Biochemist: The target is a DUF2384 domain-containing protein from Emticicia, possibly just one domain of it, with this sequence: MSEVMFLLFNQSVKNQSDLIELARTGIPKNAVVKMAKQLSFSGKELAIIINLSERTLQRYPDNKKLEKTASEKAIQLAKLYERGSEVWGDLERFKGWMRHPNPFLGSKTPLEILDTNFGFEMVLDEIGRIEHGILA

The starting minibinder is: MKAEKRVLRTLKENKHFFSEEEIKELEELVEKDKEKATEKLSEYIEERIRKGKGINDLNLIRLFYLASNIFTSNYEEIERKYKRLVEIYKKR

The predicted pose of the binder on its target:
Amino acid sequence: MSEVMFLLFNQSVKNQSDLIELARTGIPKNAVVKMAKQLSFSGKELAIIINLSERTLQRYPDNKKLEKTASEKAIQLAKLYERGSEVWGDLERFKGWMRHPNPFLGSKTPLEILDTNFGFEMVLDEIGRIEHGILA
Amino acid sequence: MKAEKRVLRTLKENKHFFSEEEIKELEELVEKDKEKATEKLSEYIEERIRKGKGINDLNLIRLFYLASNIFTSNYEEIERKYKRLVEIYKKR
């Protein structure tokens, strides 16, 4: 269980079926904002990652359930940080890595390419190289 | 220290790139002085790059970058050492 995933759902999530249903049901705005604060995202950064305008996100009521696509992106973001925190053994160090330009990501920060699914895949691949022994 | 130990275990299992003595030195340094561990790793990789031209040389530079980001958050020094390794690779 990840502390990040718990913040997003206020529960442990152990299987993909749970995640699919949560995306379809929708994640409440206040849960996503809480997660974003814990992960040190600005409102603008969060809005970009979940593909909403910052103004739209600000106007949502706290209990409003996000659309399926935005909810899926929030879940993906939480999973990425959970994995990174586990691999680094420290959430704050992983946050630092996510904000530092990376030559293997076109000299962009990992955070700034999360605005696309391809960027998510690239960042997860980079994390996986450490986790799964790519260093072999 | 779990992440650092995982990286070091991976290096140890890769006997083609690093000797047992080099790994032991890195293990000791990571416990005492992570910046020095990063410096020694860059030195070992530089040595391999200077000796050969192989498909794995770029992977060794990538290995340096990934491992050093686990060892320390001194990104300025990581970038400086990374750029040095890249320059050495390009000049061969």

Structural biologist: All the structures and binding outcomes here are computational predictions, and none has been measured.

Biochemist: What does Lys15Gly, in a loop of the binder, do?

Structural biologist: It is predicted to improve binding, and it enters the parent sequence, the best design so far. Neither residue touches the target consistently, so any effect is probably indirect, perhaps through glycine's freer backbone. Elsewhere, binder Arg62 reaches target Ile134, while binder Thr10 and Leu63 leave target Gly133 and Leu135.

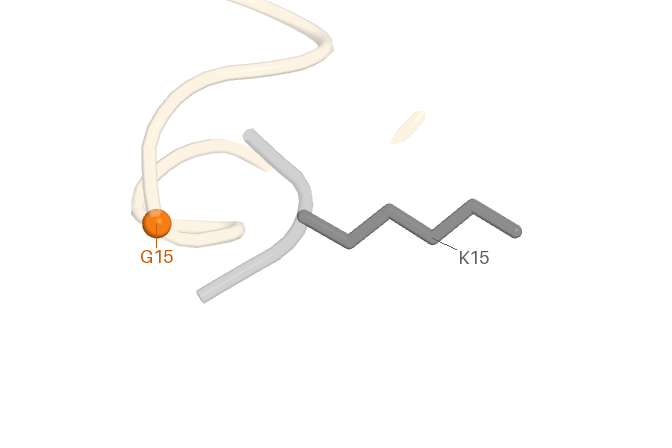
Lys15Gly, with the old binder laid onto the new pose, the old side chain gray and the new residue orange; target residues are blue in the close-ups, but none is near enough to appear here. Only one of the repeated predictions is pictured each time, with dashes for its possible hydrogen bonds; the description keeps to bonds found in a majority of the models.

Biochemist: And Leu66Met, in the binder's fourth helix?

Structural biologist: The modelled interface deteriorates sharply, so leucine stays. Leucine rests against target Glu126, Arg129 and Ile130, whereas methionine keeps only Ile130. Both are hydrophobic, but the unbranched, flexible chain seems to fill this spot less well, and hydrogen bonds gained elsewhere don't compensate.

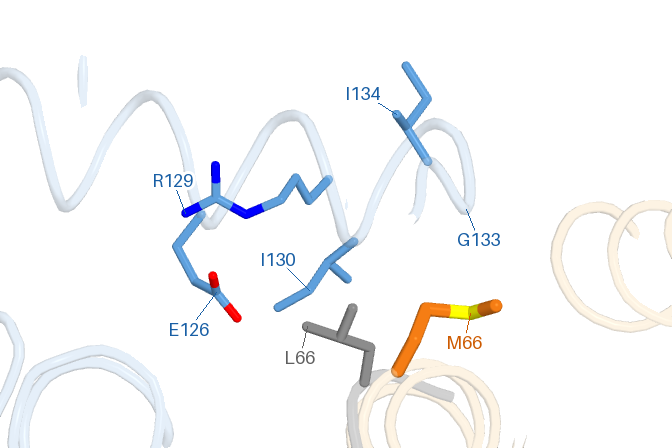
Leu66Met with target Glu126, Arg129, Ile130, Gly133 and Ile134.

Biochemist: What about Glu4Leu/Asn59Tyr, in the first and fourth helices?

Structural biologist: The pair is predicted to impair binding severely and is dropped. In the parent sequence, Glu4 forms a salt bridge with target Arg93, and Asn59 lies against target Leu135. Leucine cannot pair with a charge, and tyrosine needs much more room than asparagine. The variant has no reliable bound model, and this result alone cannot separate the swaps.

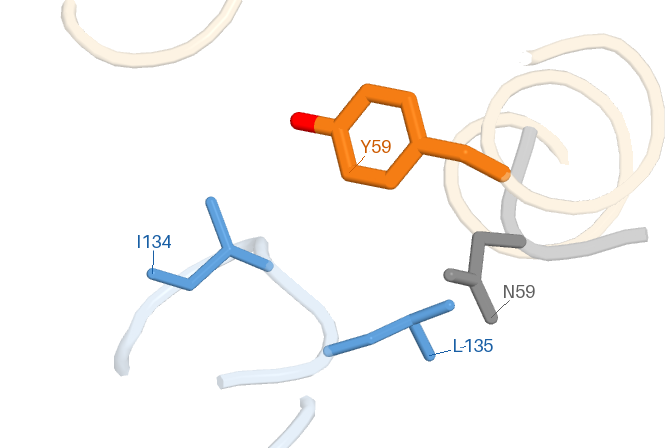
The Asn59Tyr swap with target Ile134 and Leu135.

Biochemist: How does Ile70Lys, in the fourth helix, fare?

Structural biologist: It is predicted to destabilize the complex greatly, and isoleucine is retained. Ile70 nestles against target Trp88 and Ile130, with a backbone hydrogen bond to target Arg93. Lysine's placement is uncertain, but a positive charge between hydrophobic side chains and near an arginine is probably costly.

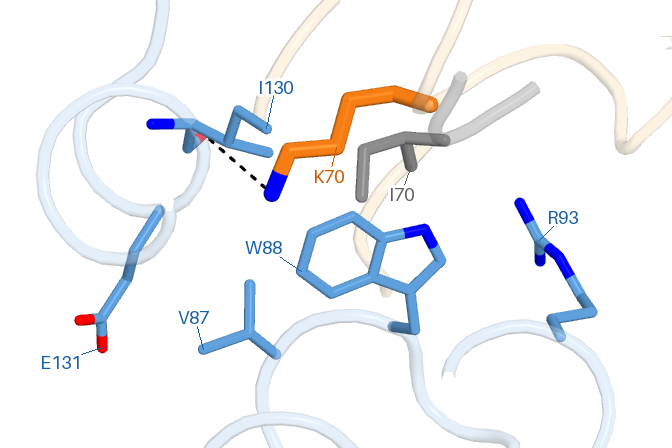
Ile70Lys with target Val87, Trp88, Arg93, Ile130 and Glu131.

Biochemist: What happens with Phe17Trp, in a binder loop?

Structural biologist: Predicted binding is essentially unchanged, so the parent sequence stands. Phenylalanine touches target Leu135, and tryptophan touches the neighboring Ile134 instead. Trading one hydrophobic partner for another apparently gains nothing.

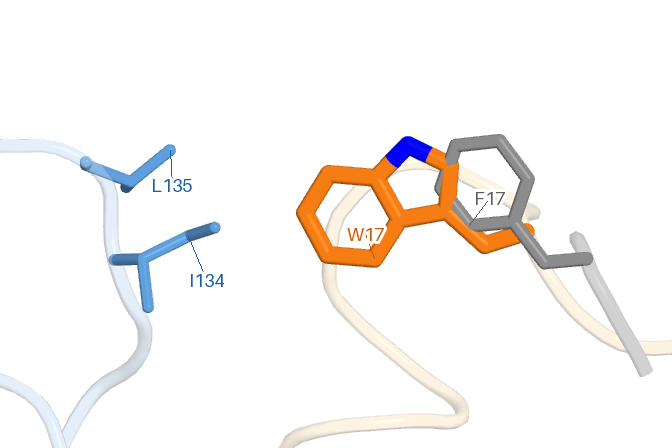
Phe17Trp with target Ile134 and Leu135.

Biochemist: And Phe71His, in the fourth helix?

Structural biologist: The modelled interface deteriorates badly, and the swap is discarded. Phe71 only grazes target Arg93, and the variant cannot be placed on the target with confidence, so the contacts don't explain the loss. Possibly the hydrophobic ring supports the binder's own fold in a way the more polar histidine cannot.

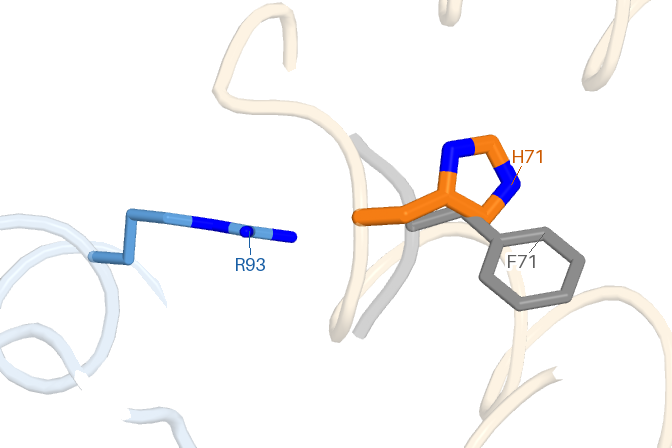
Phe71His with target Arg93.

Biochemist: What does Leu66Phe do?

Structural biologist: It is predicted to impair binding, though less than methionine, so leucine remains. The ring keeps target Glu126, Arg129 and Ile130 and adds Phe104. However, binder Arg62 loses its salt bridge to Glu126 and its contact with Arg129, and binder Tyr65 loses its hydrogen bond to the backbone of target Pro101. The larger side chain may win its extra contact by displacing its neighbors.

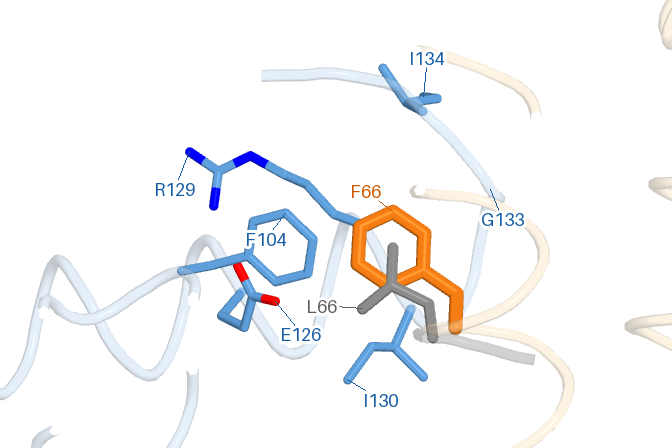
Leu66Phe with target Phe104, Glu126, Arg129 and Ile130.

Biochemist: How about Arg6Ile, in the binder's first helix?

Structural biologist: This swap is predicted to destabilize the complex and is not kept. Arginine donates a hydrogen bond to the backbone of target Val87. Isoleucine leans on target Glu131 instead, and its short, nonpolar side chain cannot make that bond, which likely accounts for the loss.

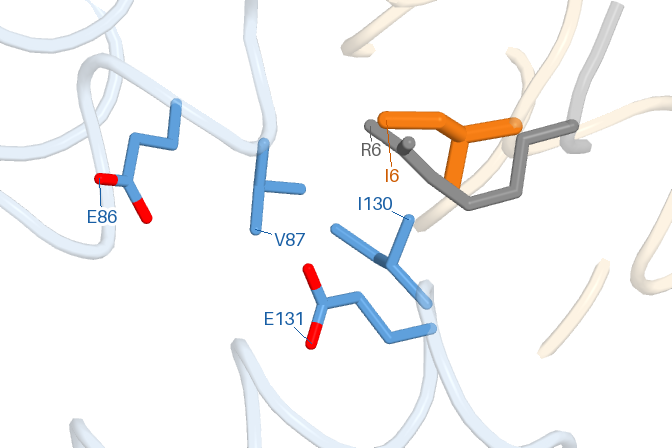
Arg6Ile with target Glu86, Val87, Ile130 and Glu131.

Biochemist: What about Asn59Tyr by itself?

Structural biologist: It is predicted to impair binding drastically, so asparagine stays. No dependable bound arrangement emerges, and I can only infer that the ring is too bulky where asparagine meets target Leu135. This swap could suffice to explain the Glu4Leu/Asn59Tyr result, which leaves the effect of Glu4Leu unknown.

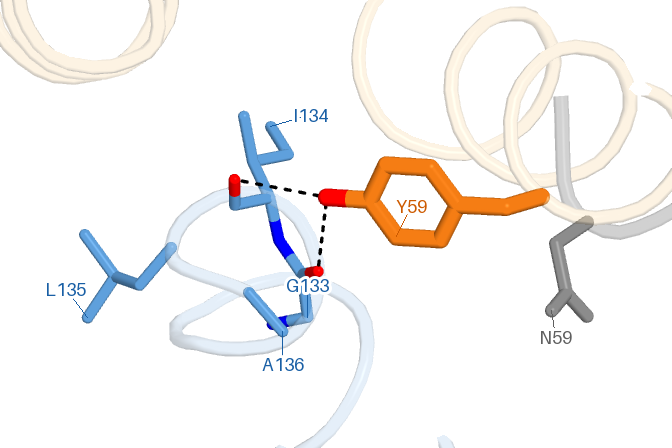
Asn59Tyr with target Gly133, Ile134, Leu135 and Ala136.

Biochemist: And Tyr65Phe/Leu66Ile, side by side in the fourth helix?

Structural biologist: The modelled interface deteriorates, and neither is carried forward. Phe65 lies along target Asn102, Pro103 and Phe104, but lacks the hydroxyl that bonded to the Pro101 backbone. Ile66, branched closer to the backbone than leucine, retains only target Ile130. Binder Glu79 also loses its hydrogen bond to target His100. Either swap, or both, could be responsible.

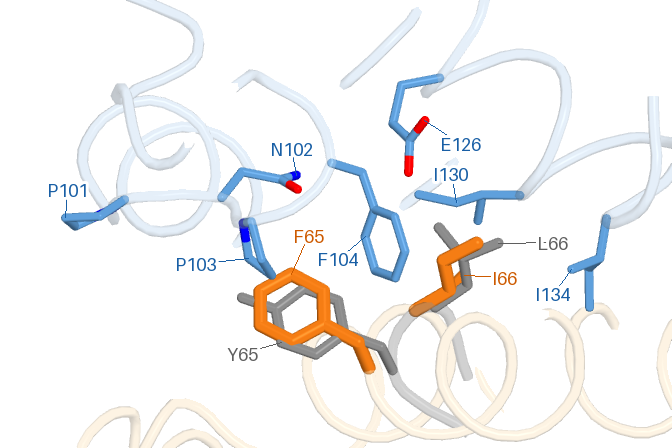
Tyr65Phe/Leu66Ile with target Pro101, Asn102, Pro103, Phe104, Glu126 and Ile130.

Biochemist: What comes of Tyr65Trp?

Structural biologist: It is predicted to stabilize the complex and joins the parent sequence. Tryptophan also gives up the hydrogen bond to target Pro101, while keeping Pro103 and Phe104 and adding Asn102. Phenylalanine touched the same residues, so the advantage may lie in how broadly the larger ring covers this loop, whose proline and phenylalanine are good partners for an aromatic face. The hydrogen bond is evidently dispensable.

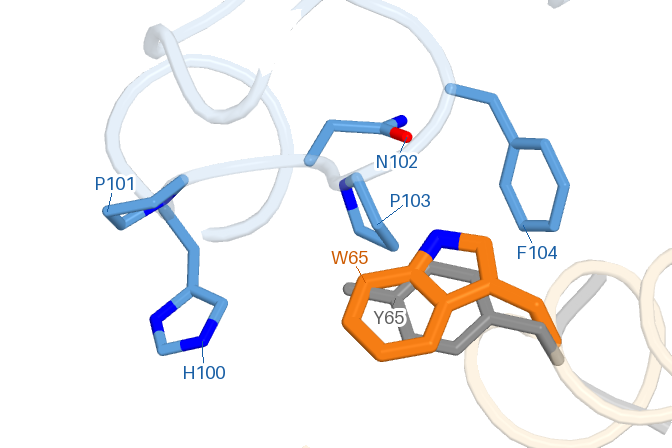
Tyr65Trp with target His100, Pro101, Asn102, Pro103 and Phe104.

Biochemist: How does Ile61Leu, in the same helix, compare?

Structural biologist: The modelled interface is about as good as before, and isoleucine is kept. Both side chains merely brush target Phe104, so a conservative swap at this fringe plausibly matters little. Binder Leu66 slips away from target Glu126 with no apparent penalty.

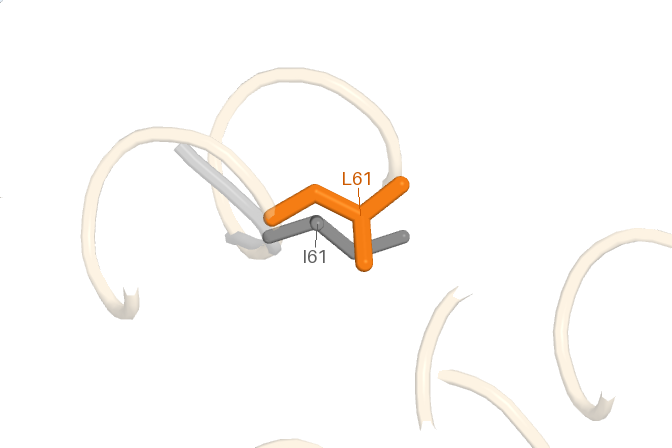
Ile61Leu, with no target residue near enough to be drawn.

Biochemist: What about Thr10Leu/Leu63Ala, in the first and fourth helices?

Structural biologist: Together they are predicted to improve binding, and both enter the parent sequence. Threonine only skims target residues Arg129 to Gly133, whereas Leu10 settles against His132 and Ile134. Position 63 shrinks and moves from target Ile134 to Leu135. Binder Val7 now meets Ile134, and binder Leu11 and Asn14 meet Leu135. The target's hydrophobic tail seems to fit more snugly between the helices, though this variant can't divide the credit.

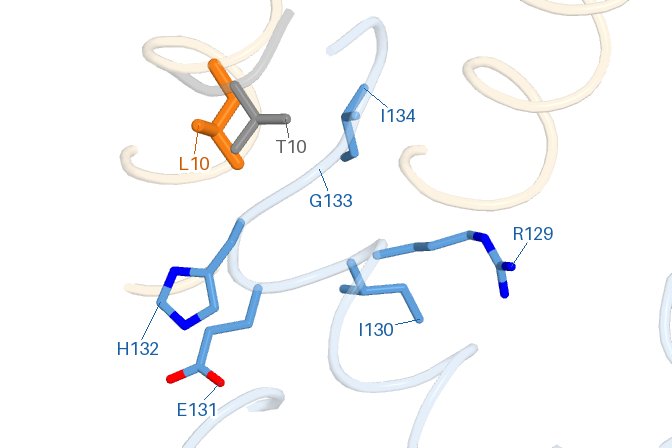
The Thr10Leu swap with target Arg129, Ile130, Glu131, His132, Gly133 and Ile134.

Biochemist: And Arg6Lys?

Structural biologist: Lysine is predicted to impair binding, so arginine remains. The contact with target Val87 and the hydrogen bond to its backbone disappear, and lysine finds no lasting partner. Binder Val7 and Leu10 also lose target Ile134. Taken with the isoleucine result, this suggests that arginine's reach and hydrogen-bonding guanidinium group matter, and that positive charge alone is insufficient.

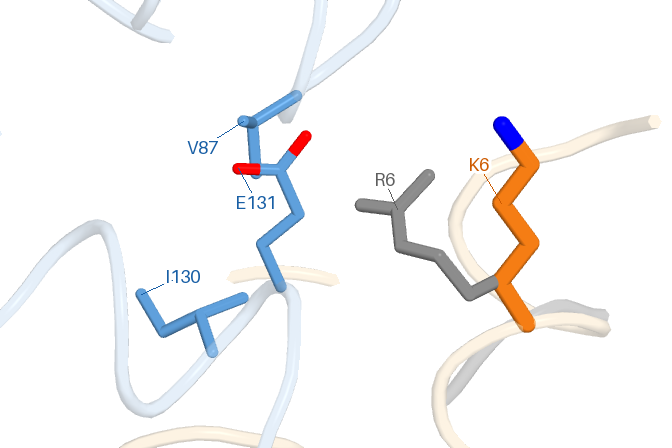
Arg6Lys with target Val87, Ile130 and Glu131.

Biochemist: What does Ala63Leu do, restoring the original residue?

Structural biologist: The modelled interface deteriorates, and alanine stays. Either residue touches target Leu135, but with leucine, binder Val7 and Leu10 lose target Ile134, and binder Leu11 loses Leu135. This isolates a benefit of alanine when Leu10 is present, probably because it leaves room for the target's tail to reach the first helix.

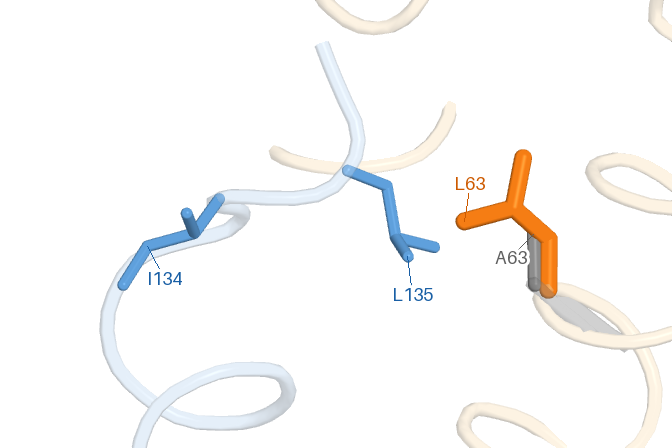
Ala63Leu with target Ile134 and Leu135.

Biochemist: How about Glu4Phe/Leu60Phe, in the first and fourth helices?

Structural biologist: They are predicted to destabilize the complex severely, and both are dropped. Phe4 cannot replace glutamate's salt bridge with target Arg93, and Phe60 adds bulk where leucine meets target Leu135. Lost charge pairing and crowding are both plausible, but there is no trustworthy bound model, and neither swap appears alone.

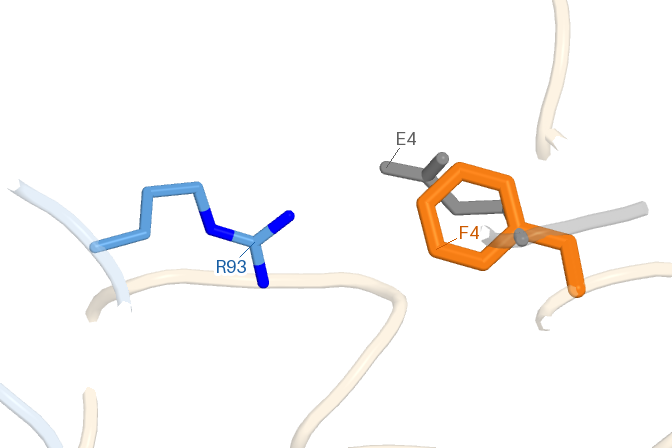
The Glu4Phe swap with target Arg93.

Biochemist: What happens with Arg62Tyr, in the fourth helix?

Structural biologist: The modelled interface improves, and Tyr62 becomes part of the parent sequence. Arginine forms a salt bridge with target Glu126, but also sits close to the like charge of target Arg129. Tyrosine keeps the contacts with target Phe104 and Arg129, and both rests against Glu126 and hydrogen-bonds to it. A neutral ring with a polar tip probably suits this mixed patch because it satisfies the glutamate without repelling the arginine. Meanwhile, target Leu135 gains binder Asn59 and loses Leu11.

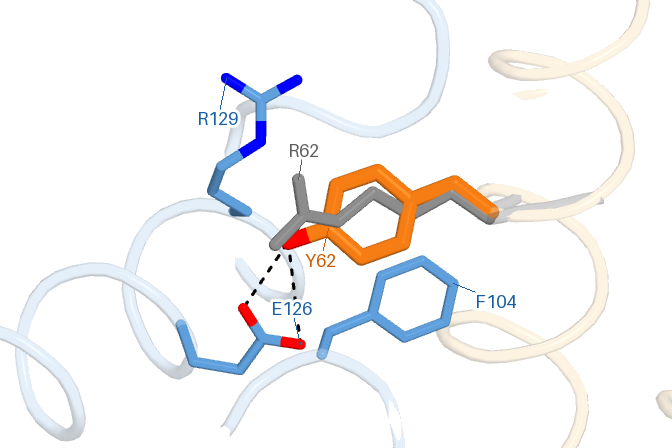
Arg62Tyr with target Phe104, Glu126 and Arg129.

Biochemist: And Ala63Asn/Tyr75Trp, in the fourth and fifth helices?

Structural biologist: The pair is predicted to impair binding, so the parent sequence stands. Asn63 touches target Ile134 and Leu135 and hydrogen-bonds to the Leu135 backbone, but binder Val7 and Phe17 lose their hold on that tail. Trp75 still lies against target Gly96, Trp97 and His100, without tyrosine's hydrogen bond to the Trp97 backbone. New hydrogen bonds from binder Tyr62 and Trp65 don't make up the difference. Crowding at 63 would echo the leucine result, but the loss at 75 could matter too.

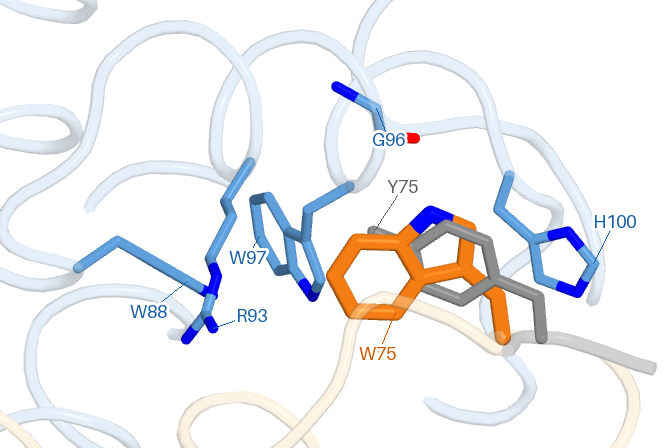
The Tyr75Trp swap with target Trp88, Arg93, Gly96, Trp97 and His100.

Biochemist: What does Ala3Gly, in the first helix, do?

Structural biologist: It is predicted to destabilize the complex greatly, and alanine is retained. Alanine's methyl group sits against target Trp88, while glycine hardly reaches Val87, Trp88 or Gly89. Binder Arg6 and Asn14 lose their hydrogen bonds to the backbones of target Val87 and Ile134, and binder Val7 leaves Ile134. Removing the methyl, along with glycine's poor helix-forming tendency, may unsettle the whole first helix.

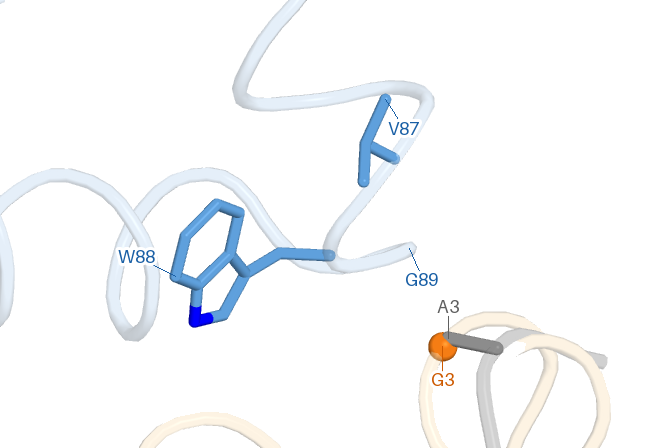
Ala3Gly with target Val87, Trp88 and Gly89.

Biochemist: Which design is best overall?

Structural biologist: The one carrying Thr10Leu/Lys15Gly/Arg62Tyr/Leu63Ala/Tyr65Trp. It is predicted to bind far better than the starting design, and its interface is modelled with confidence. Its sequence is: MKAEKRVLRLLKENGHFFSEEEIKELEELVEKDKEKATEKLSEYIEERIRKGKGINDLNLIYAFWLASNIFTSNYEEIERKYKRLVEIYKKR

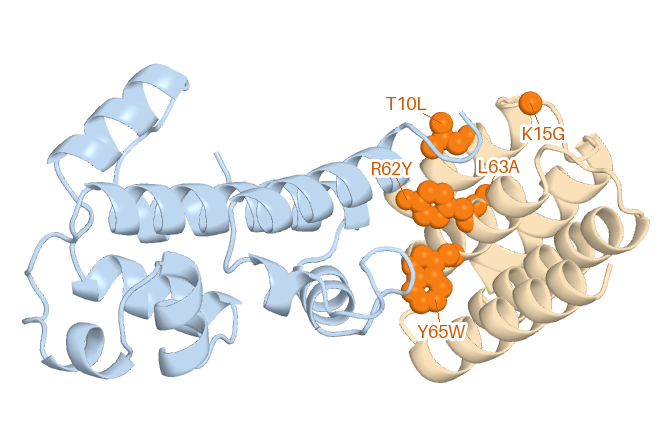
The whole final complex, with the target pale blue, the binder pale orange and the side chains that differ from the start as orange spheres.

Biochemist: So what does this target want from a binder?

Structural biologist: The predictions favor a closely fitted hydrophobic center, with binder Leu66 and Ile70 against target Ile130, and Ile70 and Ala3 against target Trp88. Along the target's Asn102 to Phe104 loop, they favor a broad aromatic at binder position 65. At 62, they favor tyrosine, neutral yet able to hydrogen-bond, facing target Glu126 and Arg129. The target's Ile134 and Leu135 are best accommodated by a small residue at 63, with binder Val7, Leu10 and Phe17 nearby and glycine in the loop at 15.

Among polar contacts, the predictions favor arginine at binder position 6, reaching the target's backbone. The best design also keeps binder Glu4 paired with target Arg93 and binder Tyr75 bonded to the target Trp97 backbone, though neither is tested alone.

They disfavor lysine at 70, histidine at 71, glycine at 3, tyrosine at 59, added bulk at 63, and methionine or phenylalanine at 66. On this surface, an extra contact is unlikely to help if it pushes neighboring residues off the target.